Engineer: The target is a tail assembly chaperone from Streptomyces: MAILDFKALLAEAEKAPALELKGLKGETIKLRRFENLPGADFKSVLKYIDIIQSEKVSEEGKIDAMDKCLVAAADKKDGLRDALDKLPMSARNQVFTAWMEEGEAGNS

The starting nanobody, numbered sequentially along its chain, is: QLQLVESGGGLVQAGGSMRLSCAASGTISGYLMGWHRQAPGKQRELVAKILALFPKYDDSVKGRFTISRDNTKNTVYLQMNSLKVEDTAVYYCAATFLFSLGASYWGQGTQVTVSS

Structure prediction before any mutation:
């Protein structure tokens, strides 16, 4: 209790609820909740959320930022990036919406 | 088609507080929800918006207003504190579906009047 073990903290984070995706090669990709992201990934998500909410960014720029949020949240970033590159915008938006809903459900 | 209905407006003295509600006819998950206002003779301006857990505010209301959402009730709130006469306006709830190229739904508005 007096000592915080980084390995134990990481293990707890990996147990946390996440949105699970089946990748194009059949692998499981986890989109982690905001509170369970590594610090570097959390910073990336904050940056891209700011872009999505900006009045100054084009629709294409916002869609690109949405994809990058997903990649930052993913445990298997290359697999997700490859899948997003091949999926139509409607499917990519469905993934983003599901990830947002997962985070909102945990927040109540 | 998402319908939005605002409520909670009225008359309040300067320095007072008021909470607006925006009830949606369906799920608001996946929407960028926001509050805008329009004072007489002025253009409609953004007050606050929220995507998931991430609010953003116009500089004129930062620290005084708080936007929140309750997805189980399909409702968005605007808590307005330390109200000023300059906050007098019709307040509109708006919902933008992130995917749909800027398609937005608007409520009919609720009047907020701040008296000195």
């Amino acid at each position: 209790m007096a000592i915080l073990d980084f390995k134990a903290l990481l293990a707890e984070a990996e147990k946390a609820p996440a949105l699970e995706l089946k990748g194009l090669k059949g692998e499981t990709i986890k989109l982690r909740r905001f509170e369970n992201l590594p610090g570097a990934d959390f910073k990336s998500v904050l940056k891209y959320i700011d872009i999505i909410q900006s009045e100054k960014v084009s629709e294409e720029g916002k869609i690109d930022a949405m994809d990058k949020c997903l990649v930052a949240a993913a445990d298997k970033k290359d697999g997700l990036r490859d899948a997003l590159d091949k999926l139509p915008m409607s499917a990519r938006n469905q993934v983003f919406t599901a990830w947002m809903e997962e985070g909102e459900a945990g927040n109540s | 088609q998402l319908q939005l209905v605002e409520s909670g407006g009225g008359l309040v003295q300067a320095g007072g507080s008021m909470r607006l509600s925006c009830a949606a006819s369906g799920t608001i998950s996946g929407y960028l929800m926001g509050w805008h206002r329009q004072a007489p003779g002025k253009q409609r301006e953004l007050v606050a918006k929220i995507l998931a857990l991430f609010p953003k505010y116009d500089d004129s209301v930062k620290g005084r207003f708080t936007i929140s959402r309750d997805n189980t009730k399909n409702t968005v709130y605007l808590q307005m504190n330390s109200l000023k006469v300059e906050d007098t306006a019709v307040y509109y709830c708006a919902a933008t579906f992130l995917f749909s190229l800027g398609a937005s739904y608007w409520g009919q508005g609720t009047q907020v009047t701040v008296s000195s």

Analyst: All structures and binding effects discussed here are computed rather than measured.

Engineer: What happens with G30K in the binder's CDR1 and K49E in its CDR2?

Analyst: Predicted affinity is lower. In the template, the best design so far, binder K49 hydrogen-bonds to the backbone of target Q53 and forms a salt bridge with target E55, while binder G30 grazes target T97. The variant cannot be placed reliably. Glutamate may repel E55, but lysine at 30 could also contribute.

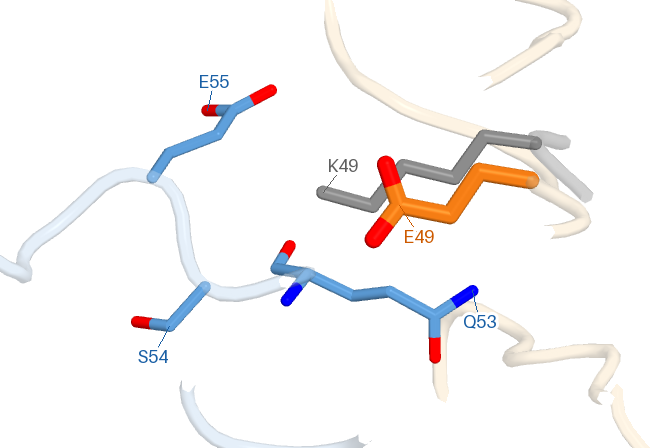
Binder K49E near target Q53, S54 and E55, with the old side chain gray, the new one orange and target residues blue. In every panel, a dashed line is a polar contact in that particular model; a bond that most other predictions lack is treated as absent in the text.

Engineer: How about G30L with L53F in CDR2?

Analyst: That pair scores below the template. Binder L53 rests against target F34 and N107. Phenylalanine might seem a natural partner for F34, but no dependable pose emerges. Both mutations add bulk, so crowding at either site is plausible.

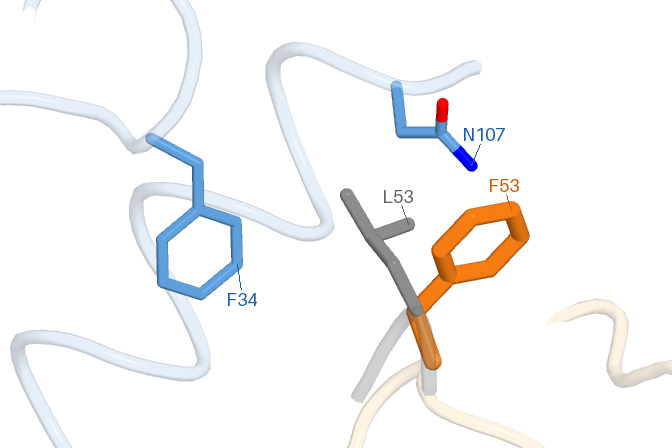
Binder L53F overlaid on the template's pose, near target F34 and N107.

Engineer: What do S29T in CDR1, L51K in CDR2 and L101N in CDR3 do together?

Analyst: They are expected to reduce affinity. Beforehand, binder S29 contacts target E101, binder L51 lies against target I52 and Q53, and binder L101 brushes target E59. The new contacts are uncertain. A charge beside hydrophobic I52 could be costly, although this trial does not isolate it.

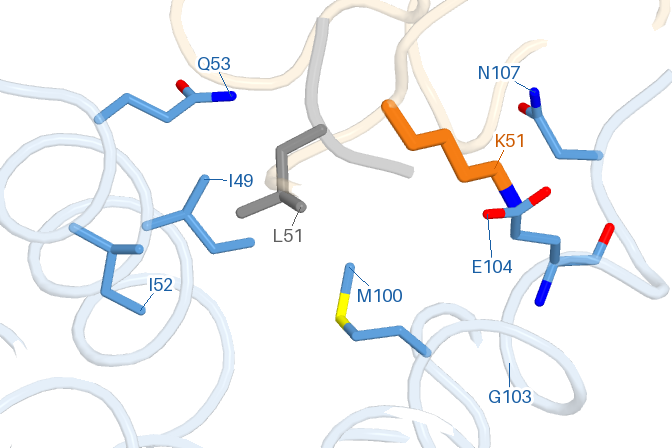
Binder L51K with target I49, I52, Q53 and M100.

Engineer: And I50Q in CDR2 with L98Y in CDR3?

Analyst: The variant comes out behind in the prediction. Binder I50 only skims target Q53, whereas binder L98 nestles against target I52 and M66. Tyrosine's larger ring and polar hydroxyl may suit that greasy patch poorly, but there is no trustworthy pose to confirm it.

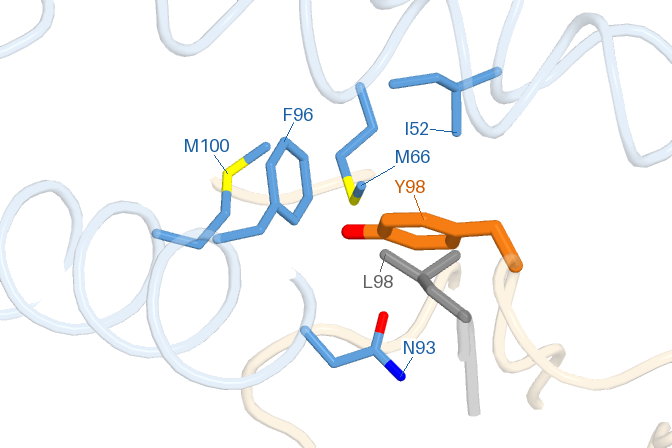
Binder L98Y with target I52, M66 and F96.

Engineer: Suppose CDR2 takes K49N and L51S, and CDR3 takes F99H.

Analyst: The modelled interaction gets weaker. In the template, binder F99 leans on target M89 and N93, and binder K49 and L51 both meet target Q53. The variant's placement is unresolved. Serine and histidine offer less hydrophobic surface, and asparagine lacks lysine's reach and charge, so any of them could matter.

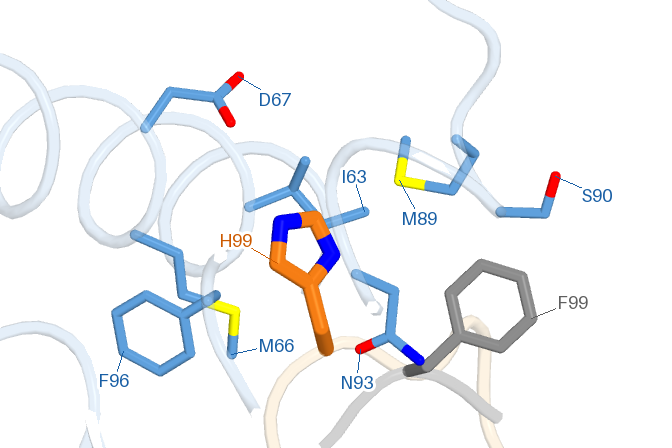
Binder F99H with target I63, M66, M89 and N93.

Engineer: What about aspartates in CDR2 and CDR3, A52D and L101D?

Analyst: This trial scores below the template. Binder A52 sits against target M100 and E104, and binder L101 is near target E59. Each aspartate would therefore approach a glutamate. Repulsion is a reasonable inference, though the new geometry is uncertain.

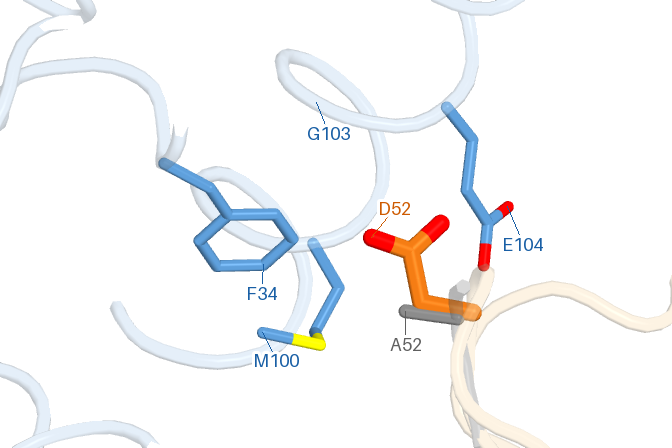
Binder A52D overlaid on the template's pose, near target F34, M100 and E104.

Engineer: How does the combination of S29G, F54W and L101E fare?

Analyst: Its predicted affinity is lower. Binder F54, in CDR2, fits against target F34, L46 and I49, and its backbone hydrogen-bonds to target Q53. Tryptophan may be too large there. However, glycine also removes the side chain at 29, and the new glutamate could repel target E59. No reliable structure distinguishes these possibilities.

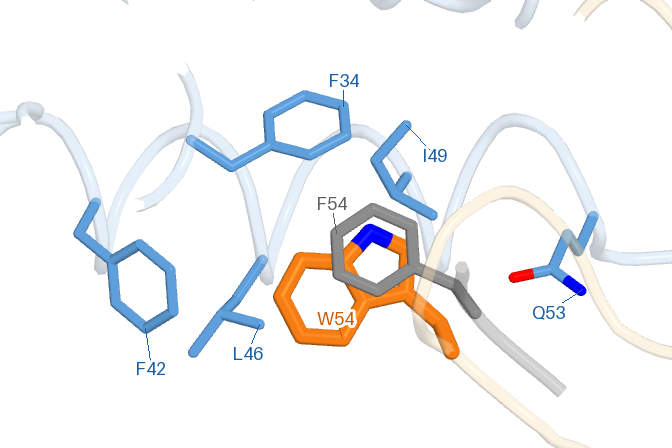
Binder F54W with target F34, L46, I49 and Q53.

Engineer: What comes of F99W and A103P, both in CDR3?

Analyst: They are expected to enhance affinity, and both enter the template. Binder W99 keeps target M89 and N93 and also reaches I63 and M66, suggesting that the larger ring covers this hydrophobic helical surface more fully. Binder position 103 has no persistent contact before or after, but proline could stiffen the loop, so the credit cannot be divided.

Elsewhere, binder L51 gains target I49, and the backbone of binder S100 hydrogen-bonds to target K62. Binder K49 loses its salt bridge to target E55, and binder L53 loses target N107.

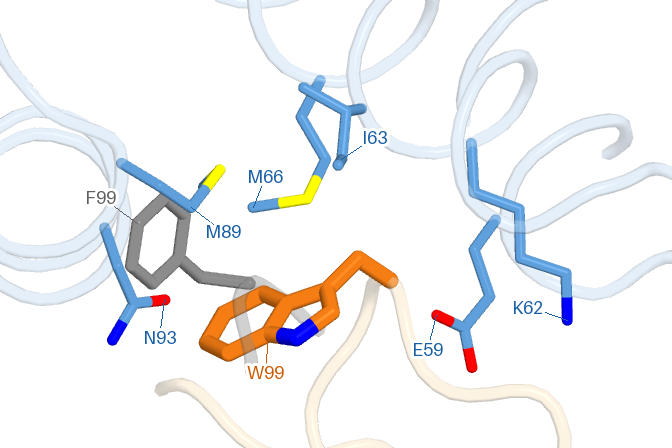
Binder F99W near target I63, M66, M89 and N93, with the old binder overlaid on the new pose.

Engineer: On that template, what do T27Y, G30L and L32H do in CDR1?

Analyst: The design falls far behind in the prediction. Binder T27 lightly touches target E101, binder G30 skims target N93 and T97, and binder L32 rests on target Q53. The variant has no convincing placement. Larger side chains at 27 and 30 might crowd the target helix, or histidine might fit poorly at 32.

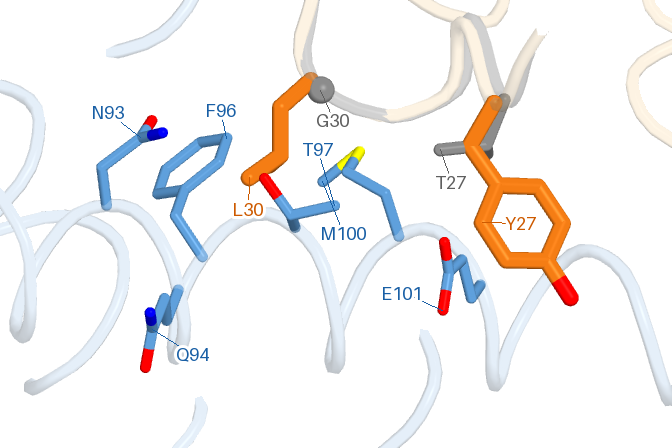
Binder G30L and T27Y overlaid on the template's pose, near target N93, T97 and E101.

Engineer: And I50T together with W99K?

Analyst: Predicted affinity is much lower. Binder I50 has only a glancing contact with target Q53, while binder W99 spans target I63, M66, M89 and N93. Replacing that broad ring with a flexible, charged chain is the likelier cause, but the pose is unresolved and threonine may contribute.

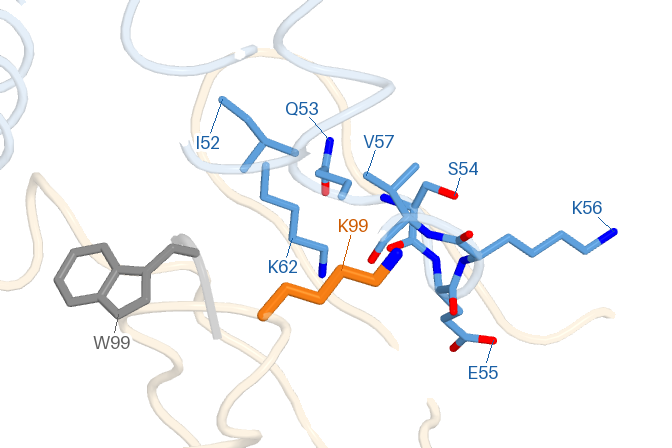
Binder W99K overlaid on the template's pose, with target I52, Q53, E55 and K62.

Engineer: Where does G30Y with L51T land?

Analyst: Far below the template in the prediction. Binder L51 contacts target I49, I52 and Q53, which a shorter, more polar threonine would probably cover less well. Tyrosine may also lack room where binder G30 approaches target N93 and T97. The new contacts cannot be assigned with confidence.

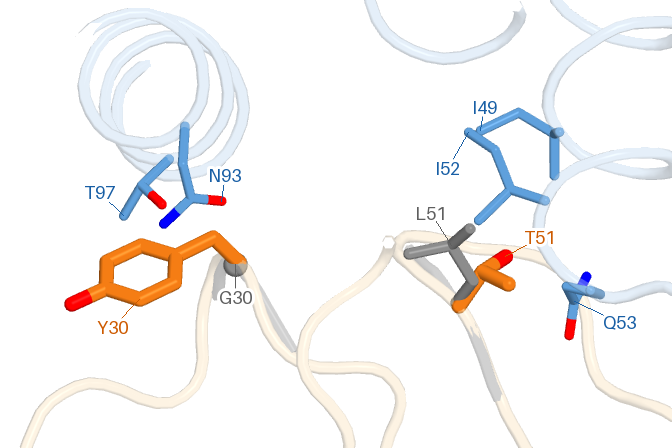
Binder L51T and G30Y overlaid on the template's pose, near target I49, I52, N93 and T97.

Engineer: What about A52V and F54S within CDR2?

Analyst: The modelled interaction gets much weaker. Binder A52 and F54 both meet target F34 in this template, and F54 also covers target L46 and I49. Serine would give up that aromatic packing, while branched valine could crowd its site. Without a dependable pose, both remain inferences.

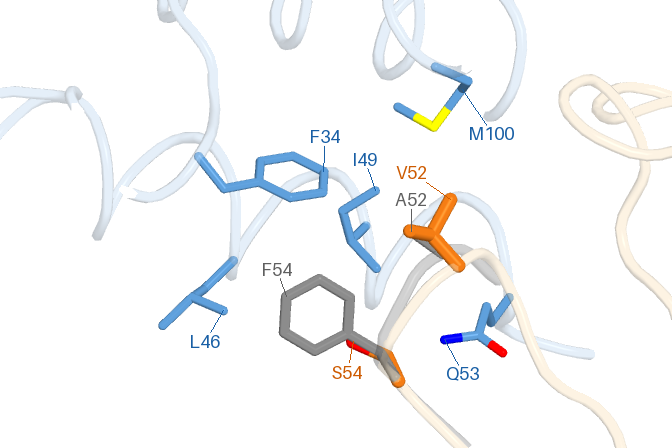
Binder A52V and F54S overlaid on the template's pose, near target F34, L46 and I49.

Engineer: Take L53R in CDR2, with L98A and L101P in CDR3. What follows?

Analyst: This variant comes out ahead in the prediction and becomes the template. Where binder L53 only grazed target F34, R53 lies against it, forms a salt bridge with target E35 and hydrogen-bonds to the backbone of target G103. Arginine's long stem and charged tip seem suited to that mixed surface.

Binder A98 keeps target M66 and F96 but loses I52. Binder P101 gives up leucine's contacts with target S58 and E59 and just brushes K62. Meanwhile, binder W99 gains target E59, and binder K49 stops packing against target Q53. No single mutation can be credited.

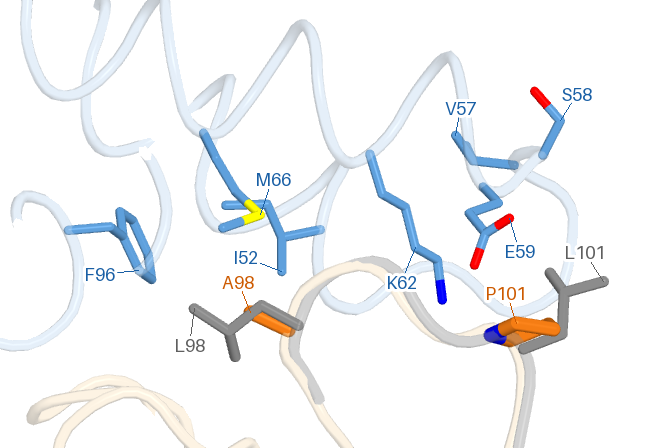
Binder L98A and L101P with target I52, E59, K62, M66 and F96.

Engineer: From there, how do A52P, R53G and P101S compare?

Analyst: They score far below the template. Binder G53 has no lasting contact, losing arginine's links to target F34, E35 and G103. Binder P52 keeps target M100 and E104 but loses F34. Binder S101 gains hydrogen bonding to target E59, and binder K49 rests on target Q53 again. The CDR2 losses apparently outweigh those gains, though altered loop flexibility could matter too.

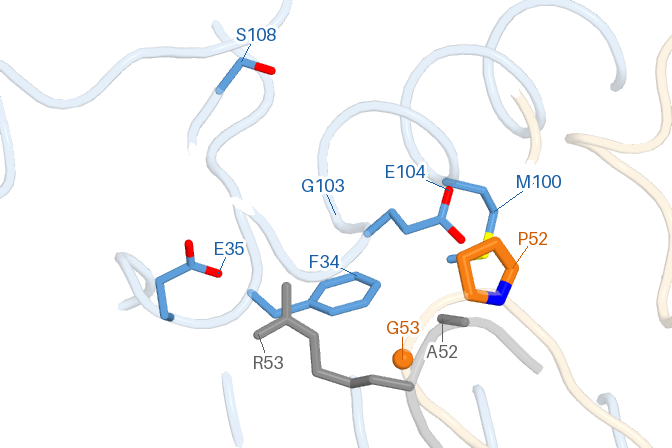
Binder A52P and R53G with target F34, E35, M100, G103 and E104.

Engineer: What happens with A52G plus G102E in CDR3?

Analyst: Predicted affinity is about the same, so the template stays. Binder A52 sits against target F34, M100 and E104, whereas G52 merely skims M100 and E104. Binder position 102 makes no steady contact in either form, and binder K49 regains its packing against target Q53. Either alanine's methyl group matters little or the changes offset each other.

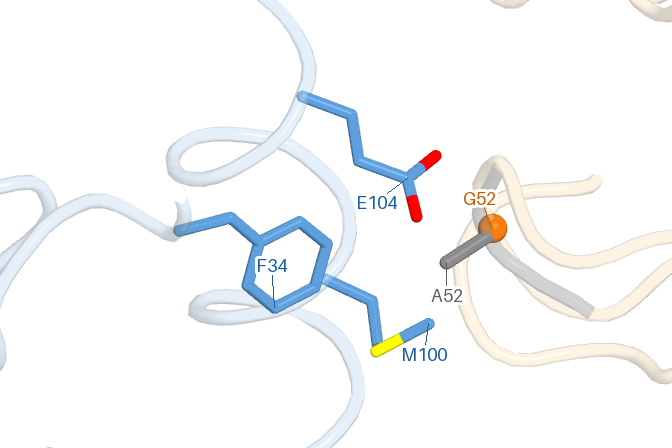
Binder A52G with target F34, M100 and E104.

Engineer: And S29N in CDR1 with K56I in CDR2?

Analyst: That pair is expected to reduce affinity sharply. In the template, binder S29 hydrogen-bonds to target E101, while binder K56 lies along target D50 and Q53 and forms a salt bridge with D50. Isoleucine cannot keep that bridge, and asparagine may not match serine's geometry. The variant's pose is too uncertain to say which matters more.

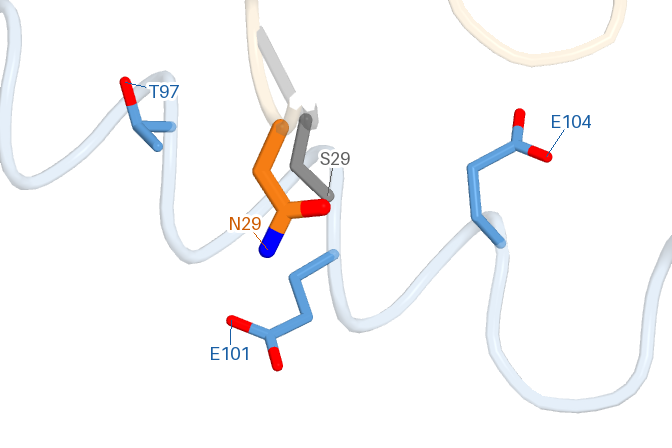
Binder S29N with target T97, E101 and E104.

Engineer: What does L32V in CDR1 do alongside G102E?

Analyst: Predicted affinity is higher, and both mutations join the template. Binder L32 rested on target Q53, while V32 only brushes target I52 and Q53. Binder E102 has no persistent partner, and binder K49 again settles against target Q53. The contacts do not readily explain the gain. G102E and that K49 contact also appeared with A52G without a net benefit, which points toward valine but does not isolate it.

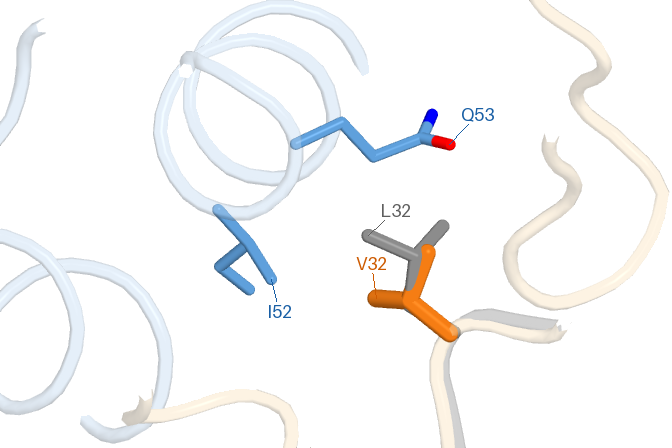
Binder L32V with target I52 and Q53.

Engineer: Which design is best overall?

Analyst: The one carrying L32V, L53R, L98A, F99W, L101P, G102E and A103P. It scores far above the starting nanobody, and its interface is predicted with moderate confidence.

Its sequence is: QLQLVESGGGLVQAGGSMRLSCAASGTISGYVMGWHRQAPGKQRELVAKILARFPKYDDSVKGRFTISRDNTKNTVYLQMNSLKVEDTAVYYCAATFAWSPEPSYWGQGTQVTVSS

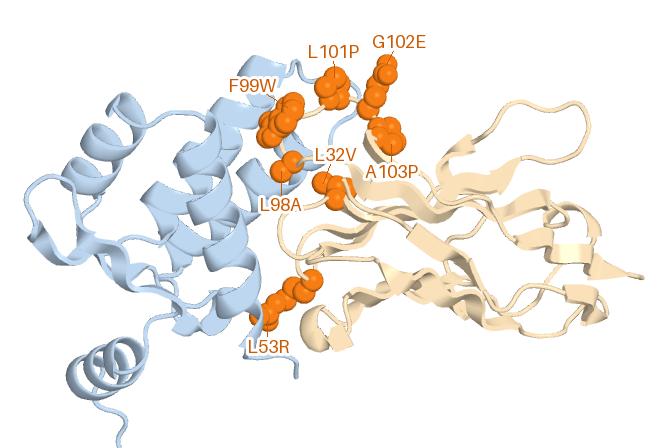
The whole final complex, with the target pale blue, the binder pale orange and side chains that differ from the start as orange spheres.

Engineer: So what does this target want from a binder?

Analyst: The predictions favor hydrophobic packing against its helices from CDR2 and CDR3. Binder L51 supplies an aliphatic chain for target I49, I52 and M100, and binder F54 an aromatic ring for target F34, L46 and I49. In CDR3, a small alanine at 98 suffices against target M66 and F96, beside a broad tryptophan at 99 covering target E59, I63, M66 and M89.

Polar contacts surround that core. Binder K56 pairs with target D50, binder K49 and the F54 backbone hydrogen-bond to target Q53, and the binder's S100 backbone bonds to target K62. A small serine at 29 meets target E101. Arginine at binder 53 belongs to the favored combination, although only its contact with target F34 persists in the final model.

The predictions disfavor variants with bulk at binder 30, polar replacements at 51, 54 or 99, loss of lysine at 49 or 56, glycine at 53, or acidic side chains facing target glutamates. Every trial combines mutations, so each of these preferences is an inference.